# A minibinder against hypoxanthine phosphoribosyltransferase

The target, hypoxanthine phosphoribosyltransferase: MENLAKDIDEILITEEELKQKIKELGSQITKDYEGKKLMLVGVLKGAVMFMADLSRCIDLPLSLDFMAVSSYGSSTHSSGIVKIIKDLDISIEGKDVLIVEDIIDSGLTLSYLRKTLLGRKPKSLKICTILDKPERREADVKVDYVGFKIPDKFVVGYGLDFDEKYRNLPFIGVLKPELYS

The starting minibinder: GLSPEEREALERWIRDVLREELGFTDDEIEQVLQVVRDMLDSPHADQERQYKLRVGDYIVNAFFDEDGDVILMIRDARPGDSRILLVIVISQ

Backbone model:
């Protein structure tokens, strides 16, 4: 990782810290969903690494699928759009759905996505994220499973990108400011 | 509820979204906007009110969610899988 690491100002969350946290999350989800029809819904592209590792730490039969969405709001307060670039292949009706995200900051996209998915009548709908950036929060959205709360810094790695780069770092790092300012 | 100024701005925004994202004609946009107006004017207790329209190659479903927001779900109406392409959330 020497070529990618030169662009990193500091390692915020190490590979080992990620592995340990994901085991903890997986164990908790295993307990909470015992006897249920668990379906994981990963939000592309950022959640790809977390989804893969988390799913292998959940000791339950589960199904998984992915969505790719983009969203933007109205200049007139609170209204917004979810554009579905890639929708689910598997129906969520009657399933216990867990949305899997890489990071939640404002919560706006997630708020709109939650409303969209609730209209498809899942049995339950909960949210898991590896990173939470609560200082940036604008939407009133409940997050049911949180890996790490992080400060308001520009982070990359473990699925998180800048300009489609750095997703393949095995850790969460702070990108050097001169690369994005 | 929305003021008259907020309502006008909302309708312009919906028009721009439908035109830009899905290429709706002015007539198609007006069909959708009339549904939005009907729903925004509905008593809040009438949460069972739903609309389904065929607009060009799309199906538009409009309904209230559990919070009382107006939801427009827009699907591909062509043969095969009717996947949701766009969801517009209108908060009151």
């Amino acid at each position: 990782m020497e070529n990618l690491a030169k662009d990193i100002d500091e390692i915020l969350i190490t590979e080992e810290e990620l592995k340990q946290k994901i085991k903890e999350l997986g164990s908790q989800i295993t307990k909470d969903y015992e006897g249920k029809k668990l379906m994981l819904v990963g939000v592309l592209k950022g959640a790809v690494m977390f989804m893969a590792d988390l799913s292998r730490c959940i000791d339950l039969p589960l199904s998984l699928d992915f969505m790719a969405v983009s969203s933007y709001g109205s200049s007139t307060h609170s209204s917004g759009i979810v554009k579905i670039i890639k929708d689910l292949d598997i129906s969520i009706e009657g399933k216990d759905v867990l949305i899997v995200e890489d990071i939640i900051d404002s919560g706006l996209t997630l708020s709109y996505l939650r409303k969209t998915l609730l209209g498809r009548k899942p049995k339950s709908l909960k949210i898991c994220t590896i990173l939470d950036k609560p200082e940036r929060r604008e939407a009133d959205v409940k997050v049911d499973y949180v890996g790490f709360k992080i400060p308001d810094k520009f982070v990359v790695g473990y699925g998180l990108d800048f300009d489609e780069k750095y997703r393949n770092l095995p850790f969460i790092g702070v990108l050097k400011p001169e690369l994005y300012s | 509820g929305l003021s008259p100024e907020e309502r006008e701005a909302l309708e312009r925004w919906i028009r721009d979204v439908l035109r830009e994202e899905l290429g709706f004609t002015d007539d198609e946009i007006e069909q959708v906007l009339q549904v939005v107006r009907d729903m925004l004017d509905s008593p809040h207790a009438d949460q069972e009110r739903q609309y389904k329209l065929r607009v060009g190659d799309y199906i538009v479903n409009a309904f209230f969610d559990e919070d009382g927001d107006v939801i427009l779900m827009i699907r591909d109406a062509r043969p095969g899988d009717s996947r949701i392409l766009l969801v517009i959330v209108i908060s009151q």

Every structure and binding effect here was computed, and none was measured.

## The binder's loops, first helix and fourth strand

The first candidate carried E66Y, and with it the binder's predicted affinity for the target fell. E66, in a binder loop, had formed a salt bridge with R114 on a target helix. Tyrosine brought no negative charge to pair with that arginine and found no lasting contact of its own, which probably explains the drop. The starting design remained the running best.

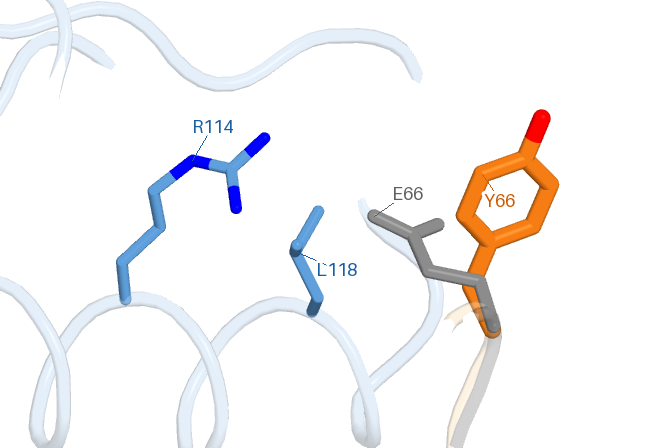
E66Y beside target R114 and L118, with the old side chain in gray, the new one in orange and the target's residues in blue. In every panel, a dashed line is a polar contact in that particular model; a bond that most other predictions lack is treated as absent in the text.

With V89A, on the binder's fourth strand, the modelled interface was worse than that of the running best. Valine had made a backbone hydrogen bond with target G80 while its side chain rested against Y112 and K115. Alanine kept the bond and the contact with Y112 but no longer reached K115, so a lone methyl group was presumably too little to fill this space.

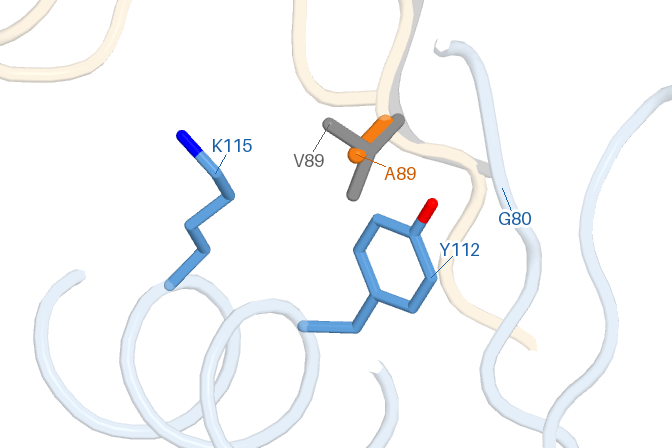
V89A with target G80, Y112 and K115.

Given V17L, the model expected diminished binding. From the binder's first helix, V17 had touched both Y72 and I81 of the target, whereas leucine touched only I81. Both side chains are hydrophobic, so we can infer that shape mattered: leucine branches farther from the backbone and apparently fitted less neatly.

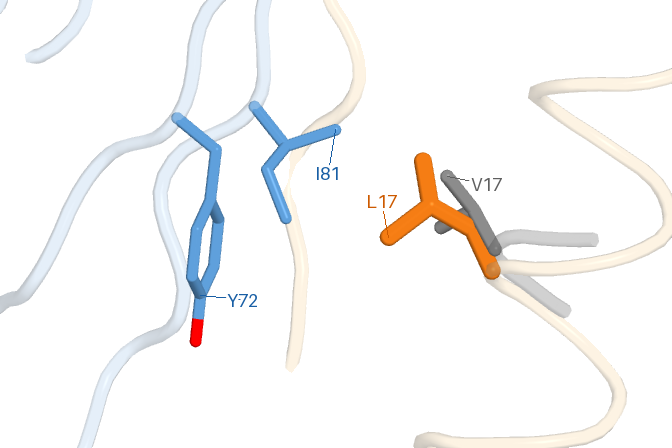
V17L with target Y72 and I81.

What I90N did to predicted binding was reduce it. I90, on the fourth strand, had only grazed target S79. Asparagine lay against target S78 and hydrogen-bonded to it, and its backbone bonded to S79.

But the whole pose moved. The backbone pairing with target I84 passed from binder L85 to binder I84, and the contacts with target I81 and K83 passed from binder L86 to L85. This slip in the strand's register may have cost more than the new bonds returned.

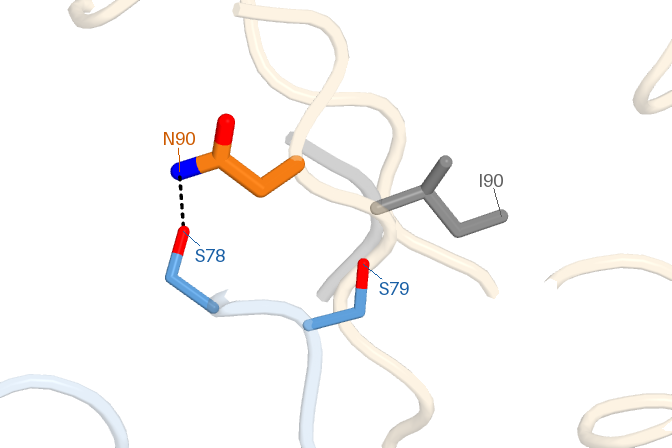
I90N with target S78 and S79.

## Around target I84 and K115

With I84D in the binder, predicted affinity held steady. This loop residue had leaned against the target's own I84. Aspartate gave that up for a salt bridge with target R120 and a backbone hydrogen bond to target D87, but also brought its negative charge close to that of D87. Elsewhere, binder L2 and S91 reached target H77, and binder R83 met D87. Gains and losses seemed to cancel, and the mutation was not kept.

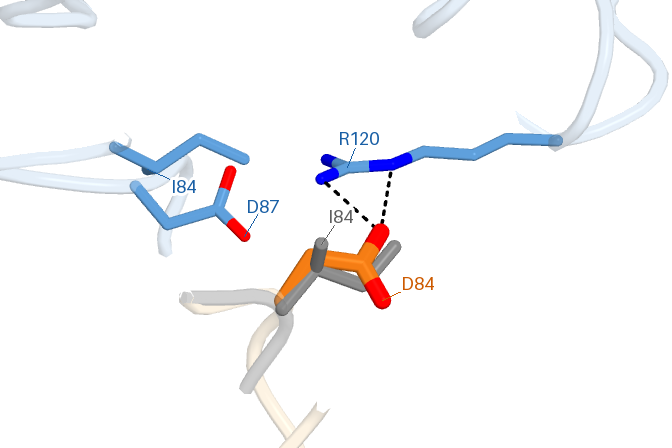
Binder I84D with target I84, D87 and R120.

For D67Y, the computed interface was poorer than that of the running best. D67, in a binder loop, had formed a salt bridge with target K115, while tyrosine merely brushed R114. New contacts, from binder M73 to target G119 and from binder I84 to target R120, did not compensate. The lost charge may have contributed, as may the difficulty of fitting a large ring into this loop.

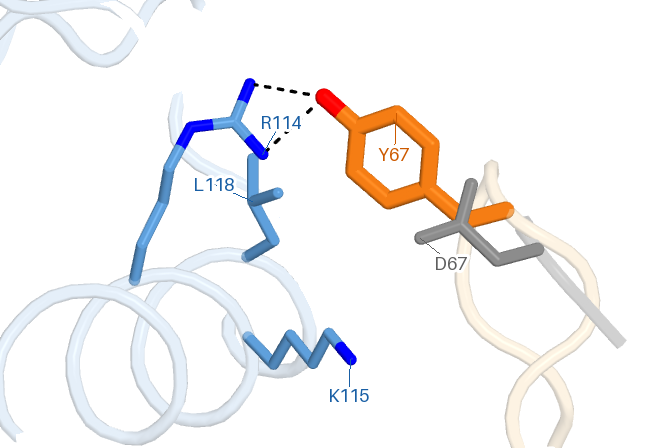
D67Y with target R114, K115 and L118.

Given V89I, the model expected improved binding. Isoleucine had the same partners as valine: target G80 through the backbone, and Y112 and K115 through the side chain. The contacts alone therefore did not explain the gain. Recall, though, that alanine had done worse here. An extra carbon plausibly filled more of the space between the tyrosine ring and the nonpolar stem of the lysine. This candidate became the running best.

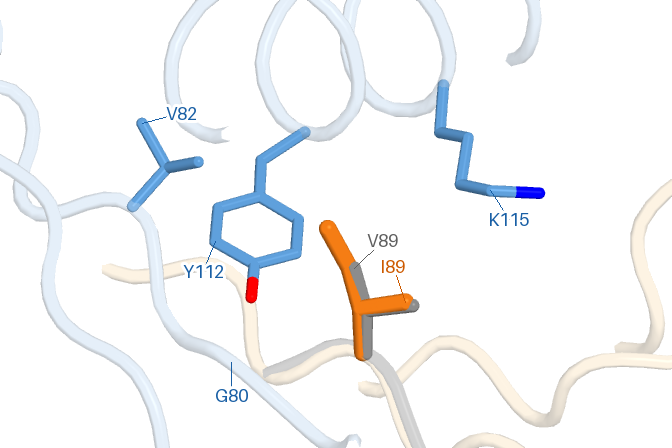
V89I with target G80, V82, Y112 and K115.

D65S did essentially nothing to predicted binding. D65, on the binder's second strand, had been paired with target K115, and serine made no persistent contact. Binder D67 lost its bridge to K115 too, while binder E21 settled against target K83. Perhaps binder D69, another partner of that lysine, was sufficient. This also suggested that lost charge was not the whole story with D67Y. The running best kept D65.

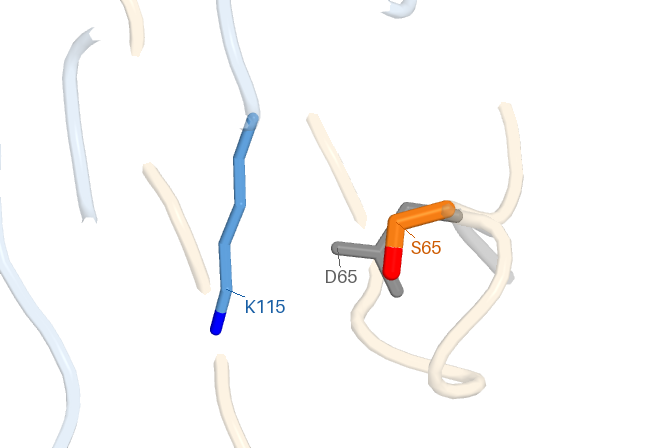
D65S with target K115.

## Along the paired strands

With I84M introduced into the binder, the computed affinity stayed about where it was. Methionine lay against target I84 just as isoleucine had. A longer, more flexible hydrophobic side chain apparently did the same job without adding anything, and it was not carried forward.

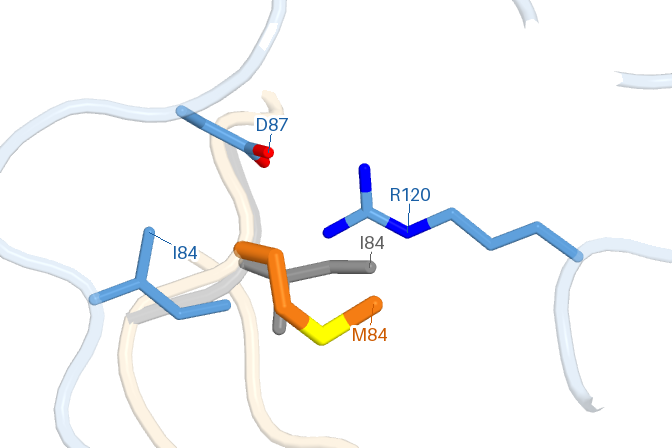
Binder I84M with target I84, D87 and R120.

The interface predicted for V87A was weaker than that of the running best. On the fourth strand, alanine preserved both the backbone hydrogen bond with target V82 and the contact with T116. Its neighbor, binder I88, however, lost touch with target I81, while binder E21 gained a contact with target K83 and binder I84 a backbone bond to target D87. Valine buries more surface and favors strand geometry more than alanine does, so it may have been steadying this stretch.

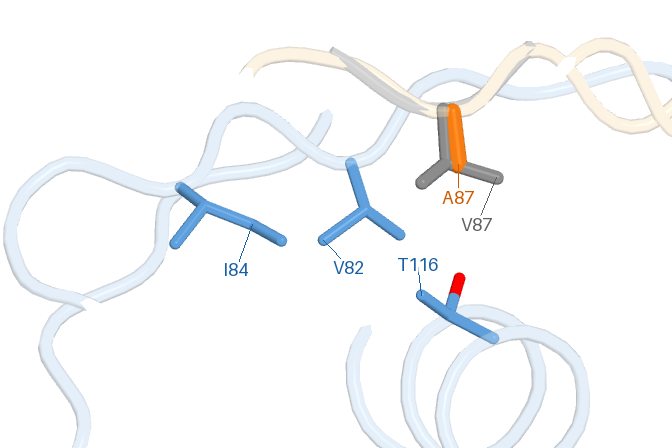
V87A with target V82, I84 and T116.

Given I84R in the binder, the model expected a loss in binding. Arginine left target I84 and lay against target I85. Binder R83 gained contacts with target D87, including a backbone hydrogen bond, and binder E21 closed on target K83, but binder V87 came away from target T116. Since aspartate had been tolerated here, charge as such was an unlikely culprit. More probably, the long, positive side chain disturbed the nearby fit.

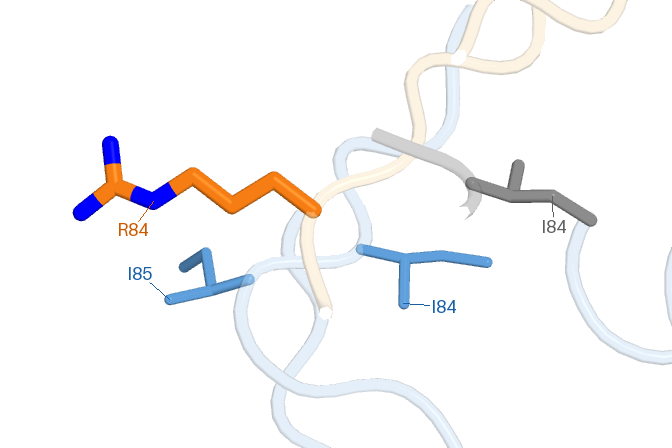
Binder I84R with target I84 and I85, the old binder laid onto the new pose.

## The target's helix and its Y72 and K83 patch

The effect of M73F on predicted binding was to improve it. In the running best, M73 on the binder's third strand made only glancing contact with target T116. Phenylalanine lay against target G119, and binder F63 came to rest there as well. Glycine has no side chain, so it leaves an open patch on a helix, which flat aromatic rings may have been well suited to cover. The running best now carried V89I and M73F.

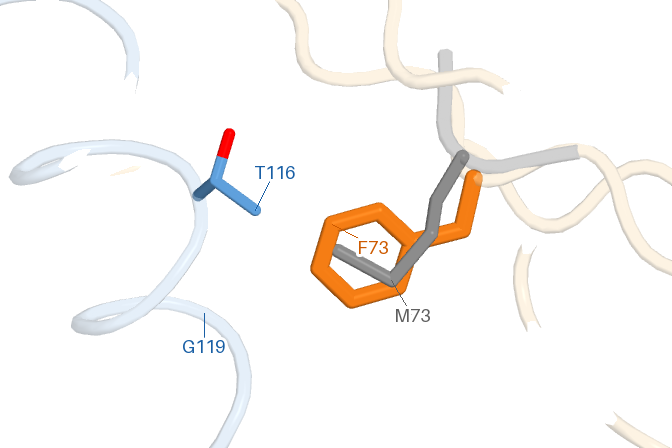
M73F with target T116 and G119.

With E21D, modelled affinity dropped. From the first helix, E21 had hydrogen-bonded to target Y72 and stretched alongside target K83 to form a salt bridge. Aspartate kept the hydrogen bond but lost K83 altogether, and binder V17 lost contact with Y72. The charge was unchanged, so the likely problem was reach: aspartate is one carbon shorter.

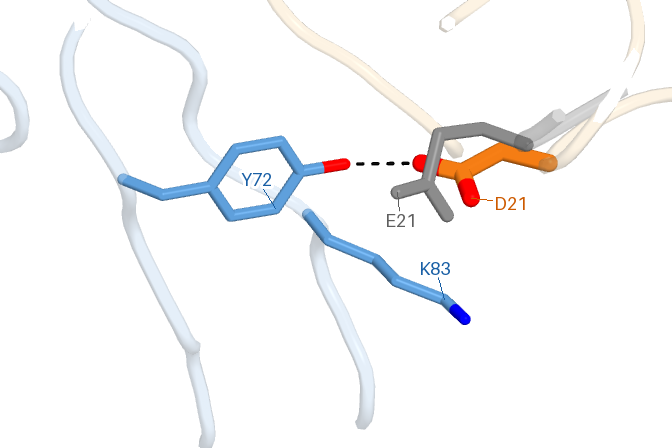
E21D with target Y72 and K83.

## The fourth strand and the binder's flanks

For I88T, the predicted interface was far worse than that of the running best. I88, on the fourth strand, had nestled against target I81. With threonine, the model could not place the binder with any confidence, so we had no trustworthy new contacts to read. Threonine is branched like isoleucine but smaller and polar, which suggests that the complex depended on hydrophobic bulk here.

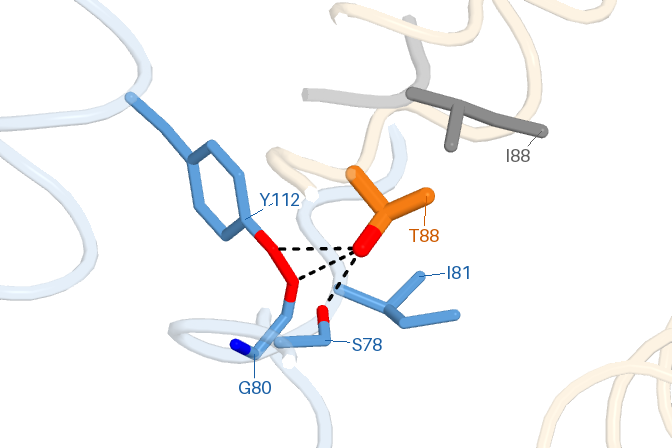
I88T with target S78, G80, I81 and Y112.

Given I89S, the model expected greatly diminished binding. Serine retained the backbone hydrogen bond with target G80 but lost both Y112 and K115. Binder F63 also left target G119, although binder E21 gained contact with target Y72. Together with alanine, valine and isoleucine, this made a consistent series, suggesting that the position needed a substantial nonpolar side chain as well as its backbone bond.

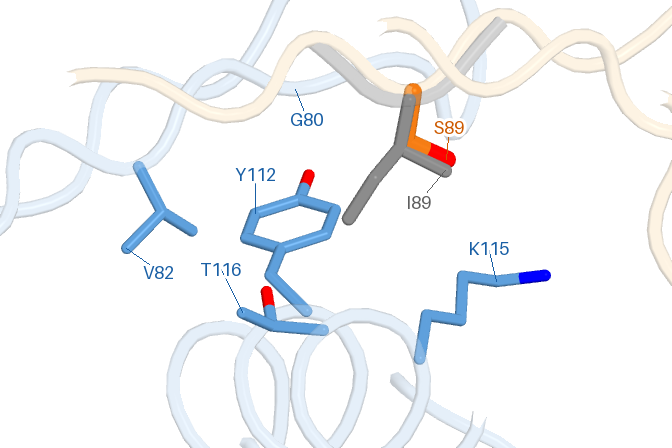
I89S with target G80, V82, Y112, K115 and T116.

F63W made essentially no difference to computed binding. F63, on the second strand, had sat against target G119, and the larger tryptophan only skimmed it. That contact may have been a minor one, with binder F73 also at the glycine. Phenylalanine stayed.

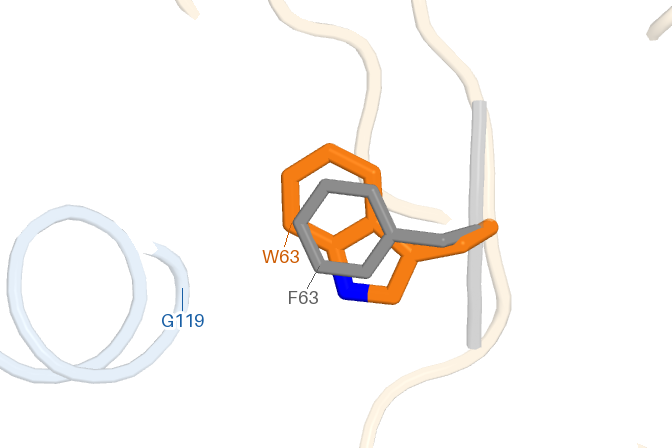
F63W with target G119.

With I84L in the binder, predicted affinity rose. Leucine touched target I84, as isoleucine had, and the only new feature was binder R75 approaching target R120, an unfavorable pairing of positive charges. The contacts thus left the gain unexplained, though leucine's branching may have suited the loop better. I84L joined the running best.

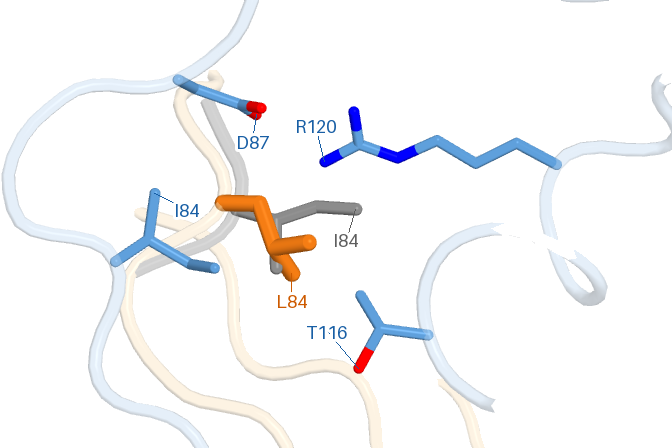
Binder I84L with target I84, D87, T116 and R120.

With Q50K, the modelled interface was about equal to that of the running best. Q50, in a binder loop, had no regular partner on the target. Lysine put a positive charge near target K121, but any repulsion appeared to matter little, perhaps because both side chains are flexible. The mutation was not kept.

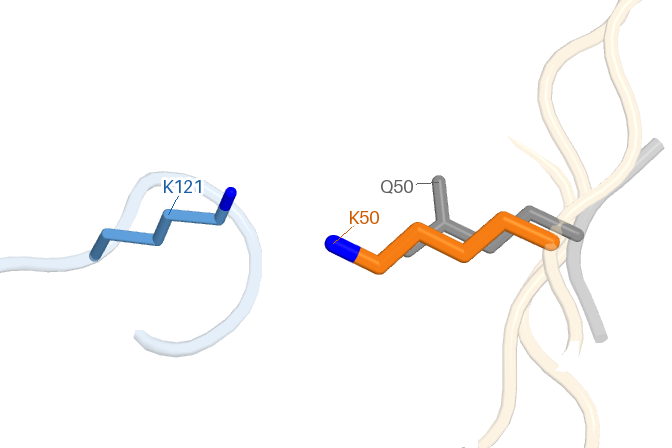
Q50K with target K121.

## The whole interface

The best design overall carried V89I, M73F and I84L. It had a confidently modelled interface and was predicted to bind far better than the starting design.

Its sequence: GLSPEEREALERWIRDVLREELGFTDDEIEQVLQVVRDMLDSPHADQERQYKLRVGDYIVNAFFDEDGDVILFIRDARPGDSRLLLVIIISQ

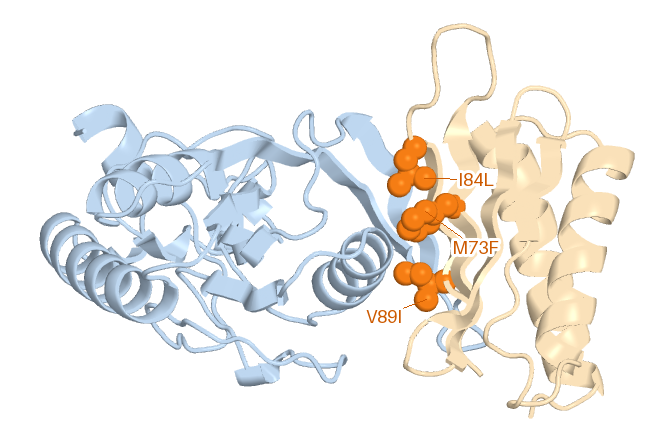
The final complex, with the target in pale blue, the binder in pale orange and the side chains that differ from the start as orange spheres.

So what did this target want? The predictions favored a binder strand paired with the target's, through backbone bonds from binder L85, V87 and I89 to target I84, V82 and G80. That strand needed branched hydrophobic side chains: valine at 87 against target T116, isoleucine at 88 against I81, and isoleucine at 89 against Y112 and K115. Small polar replacements at 88 and 89 brought the largest predicted losses. Alanine at 87 or 89 was also disfavored, as was asparagine at 90, which came with a shifted register.

On one side of the strand, the predictions favored compact V17 against target Y72 and I81, and E21, with enough length to reach target K83. Binder W13 and L86 also covered I81, though neither was varied. On the other side, they favored phenylalanine at 73 over target T116 and G119, with no benefit from enlarging F63.

In the loops, leucine did best at binder position 84 and arginine worst. The acidic residues at 66 and 67, near target R114 and K115, were preferred to tyrosine, while the charge at 65 was dispensable. Throughout, the predicted gains came from adjusting the size and shape of hydrophobic side chains while keeping the strands paired.